Fitting a nanobody to a DNA alkylation repair protein

How can a binder cover greasy side chains while also satisfying the charged groups beside them? That is the problem posed by this site on a DNA alkylation repair protein from Cyanophyceae, where helices and loops mix leucines and aromatic rings with acidic and basic residues. Every structure and effect described here is computed, not measured.

The target sequence is: MVAECLLEEEDELVQKGCGWMLKAASKSYPDDVFKFVLRYQGQLPRSVVRTAIAKLSDSQRQQVLKHKATSC

The starting nanobody is: EVQLVESGGGLVQAGGSLRLSCAASGRPFFLLEVGWFRQAPGKERTFVARINPIGGSTYYADSVKGRFTISRDNAKNTVYLQMNSLKPEDTAIYYCAADLYDLSGGEYDYWGQGTQVTVSS

The two are predicted to dock like this:
Amino acid sequence: MVAECLLEEEDELVQKGCGWMLKAASKSYPDDVFKFVLRYQGQLPRSVVRTAIAKLSDSQRQQVLKHKATSC
Amino acid sequence: EVQLVESGGGLVQAGGSLRLSCAASGRPFFLLEVGWFRQAPGKERTFVARINPIGGSTYYADSVKGRFTISRDNAKNTVYLQMNSLKPEDTAIYYCAADLYDLSGGEYDYWGQGTQVTVSS
Repeated sequence: MVAECLLEEEDELVQKGCGWMLKAASKSYPDDVFKFVLRYQGQLPRSVVRTAIAKLSDSQRQQVLKHKATSC
Repeated sequence: EVQLVESGGGLVQAGGSLRLSCAASGRPFFLLEVGWFRQAPGKERTFVARINPIGGSTYYADSVKGRFTISRDNAKNTVYLQMNSLKPEDTAIYYCAADLYDLSGGEYDYWGQGTQVTVSS
């Protein structure tokens, strides 16, 4: 079955903006962003995932990276 | 905790239009999947439309496709349902619902109070 991407057909500026919004939200809602990325990382571009987790704790970043799936 | 508040319902003649709003608070809005459902008197609640988190891909029930448009404004934490070419069979209480990104598995955990839409012939 072909995986569905949340941003598959979006342009690079929208992808950049999404990564920045996730990173900014992680300042106030780190656990929410962590859980969202864990669940949806296979449906997001790799660059968005890396930006989103940049300010999460070491433990949370390791969990995301250990479960790295084929991304968009 | 997510709070959802619907508005924009009312009485409209067949062929008319209404725009419903769903204001969300409590969690980062752009991470939420949001849907609209409706329930006519004595009937089960049925799906109308939903919008995915972030990029905002949309999905519609066949009965409303081409007439209704769901959209989101992440800056205003609001989801809209633009309803055009309304028919008497669209009469229902319309509910906004949100799905959390954690363990729910595609079920909507949070629901608004509903807003009545009545379409007269």

Numbering runs sequentially along each chain, without an antibody scheme. Every replacement is in the binder, whose three binding loops are CDR1, CDR2 and CDR3.

What happens when P28H, F30L, P53L and G105Q are made together? P28 rests on the target's Y29 and D32, F30 on its M21, L22 and A25, and P53 on its F36, while G105 grazes its R39. The variant is expected to be a much weaker binder than the start. It has no reliable pose, and no single replacement can be blamed.

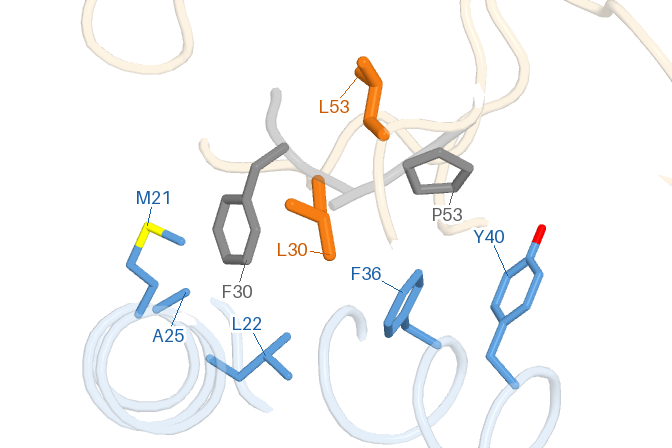
F30L and P53L, laid onto the earlier pose near target M21, L22, A25, F36 and Y40, with old side chains gray, new ones orange and target residues blue. Only one of the repeated predictions is pictured each time, with dashes for its possible hydrogen bonds; only those that persist from model to model count as bonds in the text.

How does F30Y fare, adding a hydroxyl to the CDR1 ring that lies on the target's M21, L22 and A25? It is computed to be unfavorable. The pose becomes uncertain, perhaps because this nonpolar patch suits neither extra length nor a polar group.

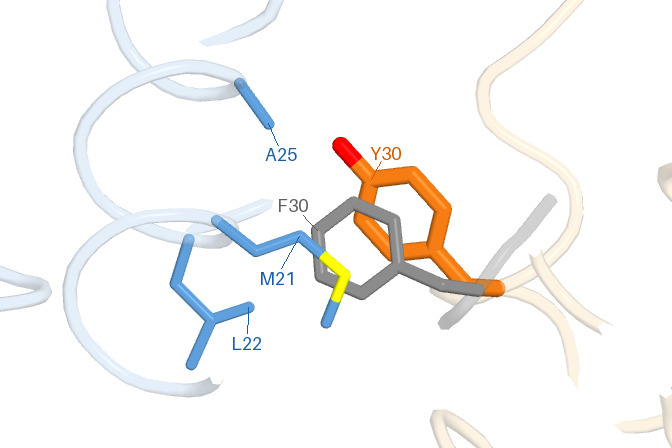
F30Y beside target M21, L22 and A25.

What follows from P28V, G55I, Y101N and G105E? P28 touches the target's Y29 and D32, G55 skims its L6 and L7, and G105 skims its R39. Y101, in CDR3, hydrogen bonds to target D32 and lies against K35, F36 and Y40. The set is expected to reduce affinity. No dependable pose emerges; losing the tyrosine's broad contact is one of several possible causes.

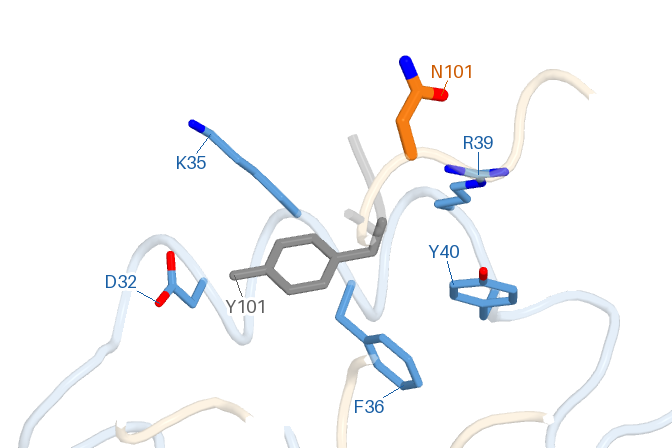
Y101N, laid onto the earlier pose near target D32, K35, F36, R39 and Y40.

What does I54W do in CDR2, where isoleucine nestles among the target's L7, C18, L22 and F36? This variant is expected to be a weaker binder. It cannot be placed with confidence, which suggests that the hollow is too small for an indole.

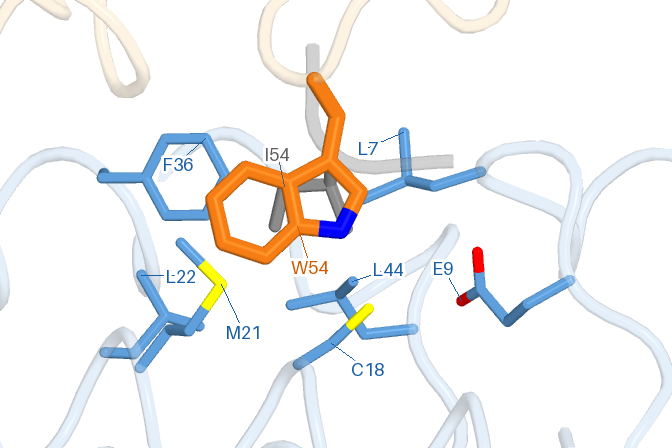
I54W among target L7, C18, M21, L22 and F36.

What about F30L, P53T, S57P and Y59K together? F30 covers the target's M21, L22 and A25, P53 meets its F36, S57 brushes its L6, and Y59 hydrogen bonds to its E4. The combination is expected to enhance affinity and becomes the best design so far. L30 keeps target M21 and L22, T53 keeps F36, P57 reaches E4 and E8, and K59 finds no lasting partner. Binder L31 gains target V33, while I54 and Y101 shed some contacts. Proline may steady CDR2, but this trial cannot divide the credit.

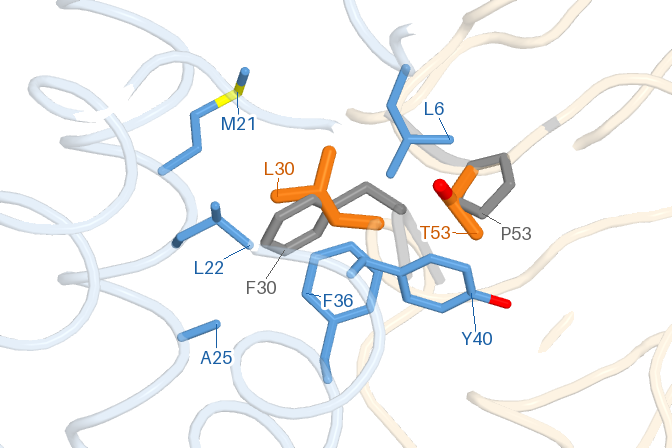
F30L and P53T near target L6, M21, L22, A25, F36 and Y40.

What comes of the reversal T53P, given that threonine touches only the target's F36? It is computed to be strongly favorable and is carried forward. Proline contacts target L6, F36 and Y40. Its compact nonpolar ring probably suits these neighbors better than a hydroxyl does, while also restraining the loop.

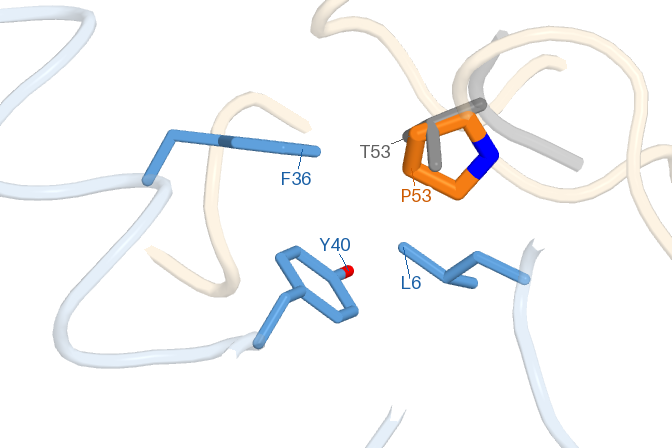
T53P beside target L6, F36 and Y40.

How does N52L affect CDR2, where asparagine leans on the target's L6? The variant is expected to be a stronger binder and is now the best design so far. Leucine packs against target E4 as well as L6, and binder R50 gains a salt bridge to E4. Exchanging an amide for a hydrocarbon of similar shape plausibly improves the fit against L6.

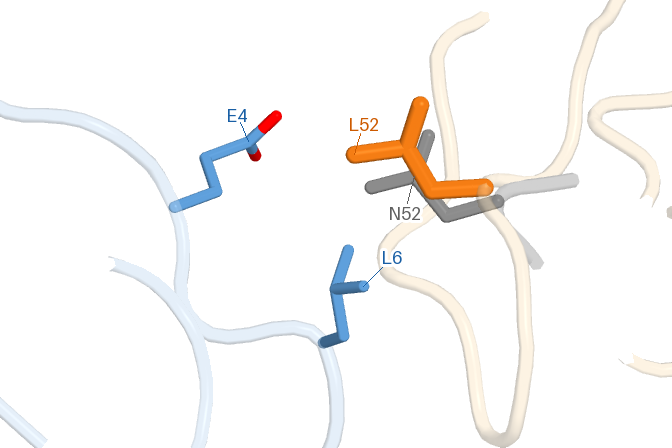
N52L beside target E4 and L6.

What is the effect of R27Q in CDR1, where arginine forms a salt bridge with the target's D32? It is expected to reduce affinity sharply. Glutamine only grazes target Y29 and D32, and a backbone hydrogen bond from binder G56 to target L6 disappears. A neutral polar group apparently cannot stand in for the positive charge.

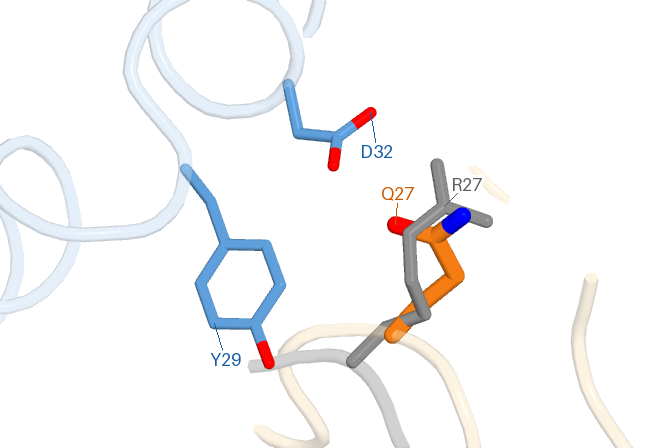
R27Q near target Y29 and D32.

What does L30F do on its own, replacing the leucine that sits on the target's M21 and L22? It is computed to be unfavorable, so leucine stays. The ring adds target A25, and binder D99 and L100 gain polar contacts with target R39. However, binder L31 loses target V33, I54 loses L22, and G56 loses its bond to L6. The larger side chain may shift the binder, trading away packing elsewhere.

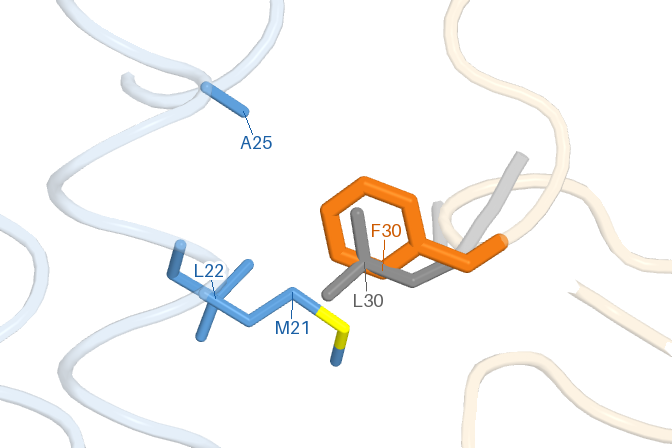
L30F beside target M21, L22 and A25.

How does Y101I fare, when tyrosine hydrogen bonds to the target's D32 and packs against that residue, K35, F36 and R39? The variant is expected to be a weaker binder. Isoleucine keeps the last three contacts but loses D32. Binder R27 gains target Y29, while L52 slips off E4. Tyrosine's reach and hydroxyl probably supply what a short hydrocarbon cannot.

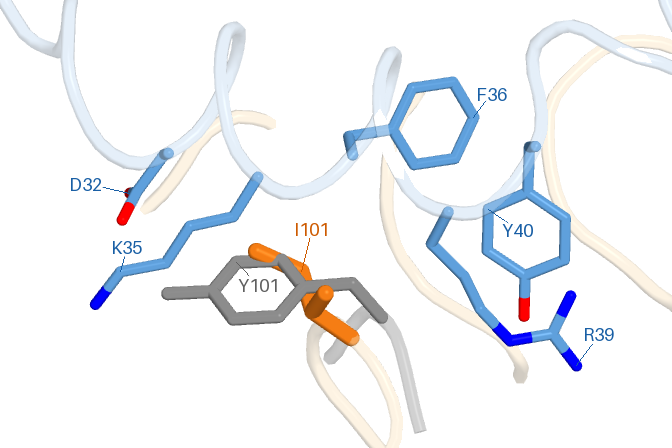
Y101I near target D32, K35, F36, R39 and Y40.

What results from G26Y, P28A, I54L and Y101R? The G26 backbone hydrogen bonds to the target's Y29, P28 rests on its A25 and Y29, I54 contacts its L6, C18, L22 and F36, and Y101 spans its D32, K35, F36 and R39. A large reduction in affinity is expected. Y26 packs on target Y29 and bonds to D32, but A28 loses A25, L54 trades C18 for L7, and R101 lies near the like-charged R39. Binder R27 and R50 also lose their salt bridges. Repulsion may contribute, though no replacement is isolated.

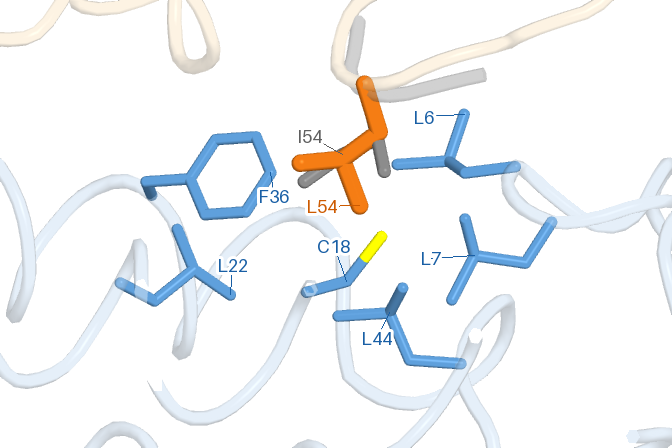
I54L among target L6, L7, C18, L22 and F36.

What happens with R27F, which puts an aromatic ring where arginine pairs with the target's D32? The change is computed to be very unfavorable. No trustworthy pose remains. As with glutamine, the missing charge is the likely cause.

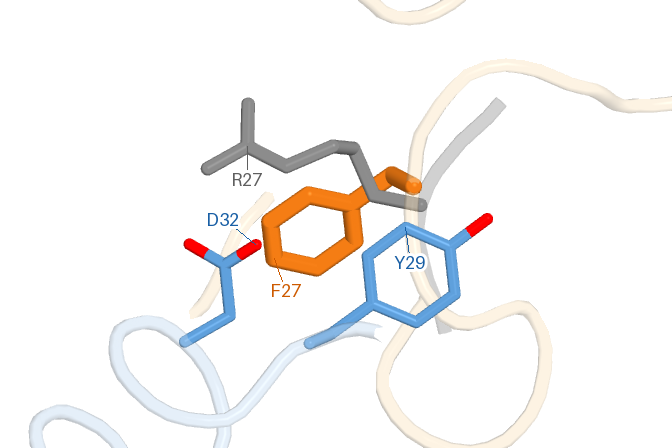
R27F near target Y29 and D32.

What does E33L do in CDR1, where glutamate scarcely reaches the target's Y40? Affinity is expected to stay about the same, and the replacement is not kept. Leucine is equally marginal, which probably explains the indifference. Binder G56 loses its bond to target L6 here too, so that loss alone need not be costly.

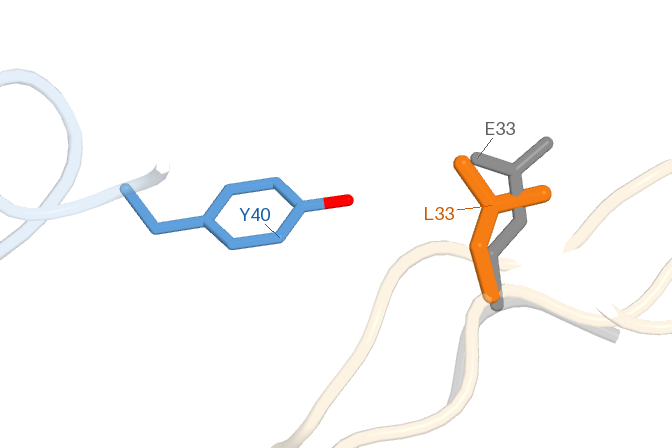
E33L near target Y40.

What about K59L in CDR2, where lysine has no persistent contact with the target? It is computed to be roughly neutral, and lysine stays. Leucine finds no partner either, so the position seems to lie outside the working interface.

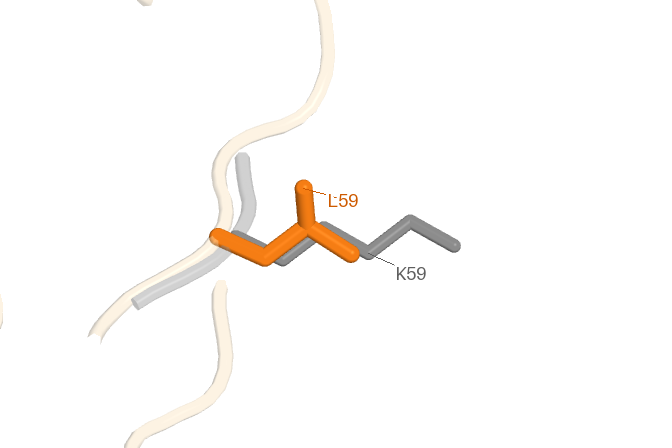
K59L, with no target residue close enough to be drawn.

How does L52I fare, exchanging the leucine on the target's E4 and L6 for its isomer? The variant is expected to be a much weaker binder. Isoleucine keeps only target L6, and binder P53 and G56 lose their contacts with that residue. Branching next to the backbone may shorten the reach and disturb the loop.

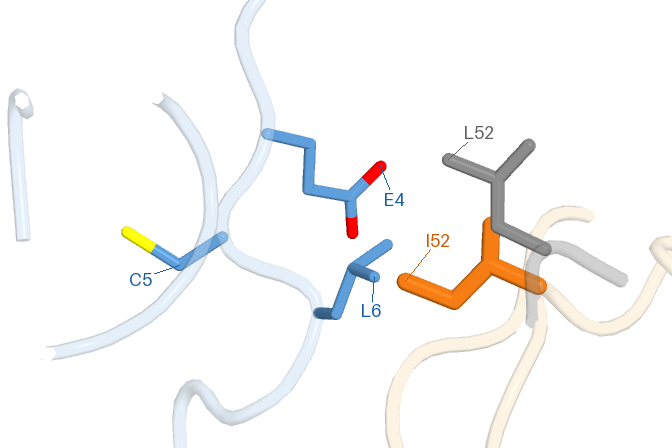
L52I beside target E4, C5 and L6.

What follows from L31F, E33R, L52M and Y101W? L31 packs on the target's D32, V33 and F36, E33 skims its Y40, L52 lies on its E4 and L6, and Y101 meets its D32, K35, F36 and R39. Together they are expected to reduce affinity greatly. The pose is unresolved; two enlarged side chains might crowd target F36, but the causes cannot be separated.

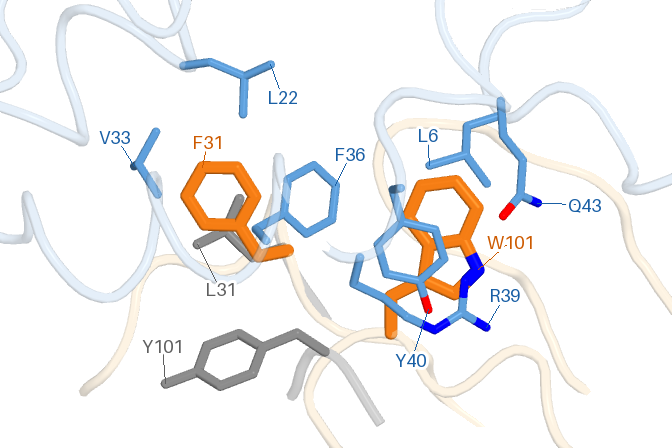
Y101W and L31F, laid onto the earlier pose near target V33, F36, R39 and Y40.

What does P53Y do where proline contacts the target's L6, F36 and Y40? It is computed to be highly unfavorable. No convincing pose is found. Tyrosine is probably too bulky and, like threonine, gives up proline's hold on the backbone.

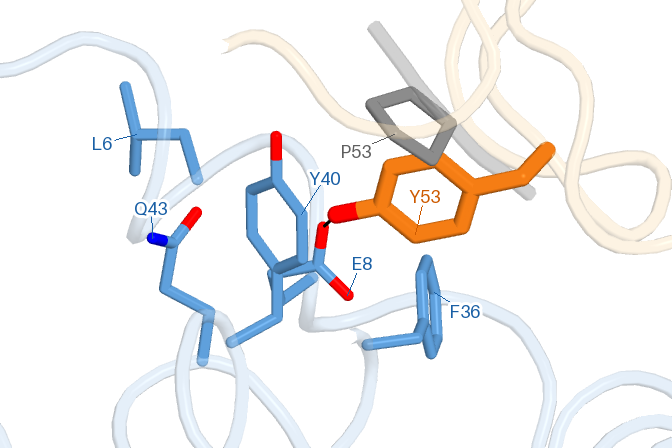
P53Y near target L6, F36 and Y40.

The best design overall is the one reached with N52L. It differs from the start by F30L, N52L, S57P and Y59K, has a confidently predicted interface, and is expected to be a much stronger binder.

Its sequence is: EVQLVESGGGLVQAGGSLRLSCAASGRPFLLLEVGWFRQAPGKERTFVARILPIGGPTKYADSVKGRFTISRDNAKNTVYLQMNSLKPEDTAIYYCAADLYDLSGGEYDYWGQGTQVTVSS

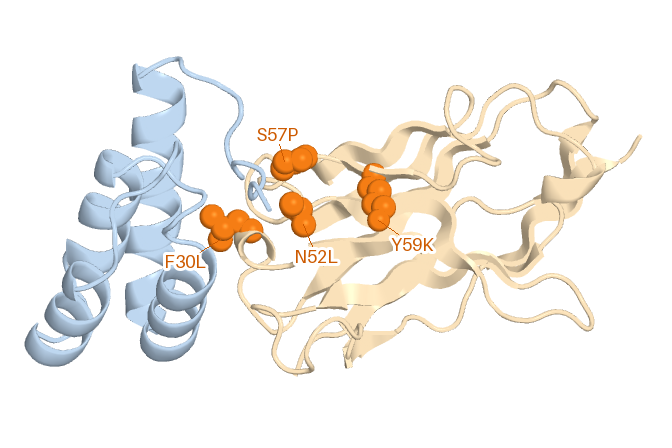
The final complex, with the target pale blue, the binder pale orange and side chains that differ from the start as orange spheres.

What, then, does this target want? The predictions favor modest nonpolar side chains on its greasy surface: binder L30 on target M21 and L22, L52 on L6, P53 against L6, F36 and Y40, and I54 among L6, C18, L22 and F36. They also favor arginine at binder position 27 and tyrosine at 101, both engaging target D32. The final model adds salt bridges from binder R50 to target E4 and from D102 to R39, packing by P28, L31 and P57, and backbone bonds from G55 and G56 to target L6, though none of these is tested alone.

The predictions disfavor aromatic rings at binder positions 30, 53 and 54, threonine at 53, isoleucine at 52 or 101, and removal of the charge at 27. Positions 33 and 59 appear indifferent to the leucines tried. Throughout, a close fit and well-placed polar partners are predicted to matter more than added bulk.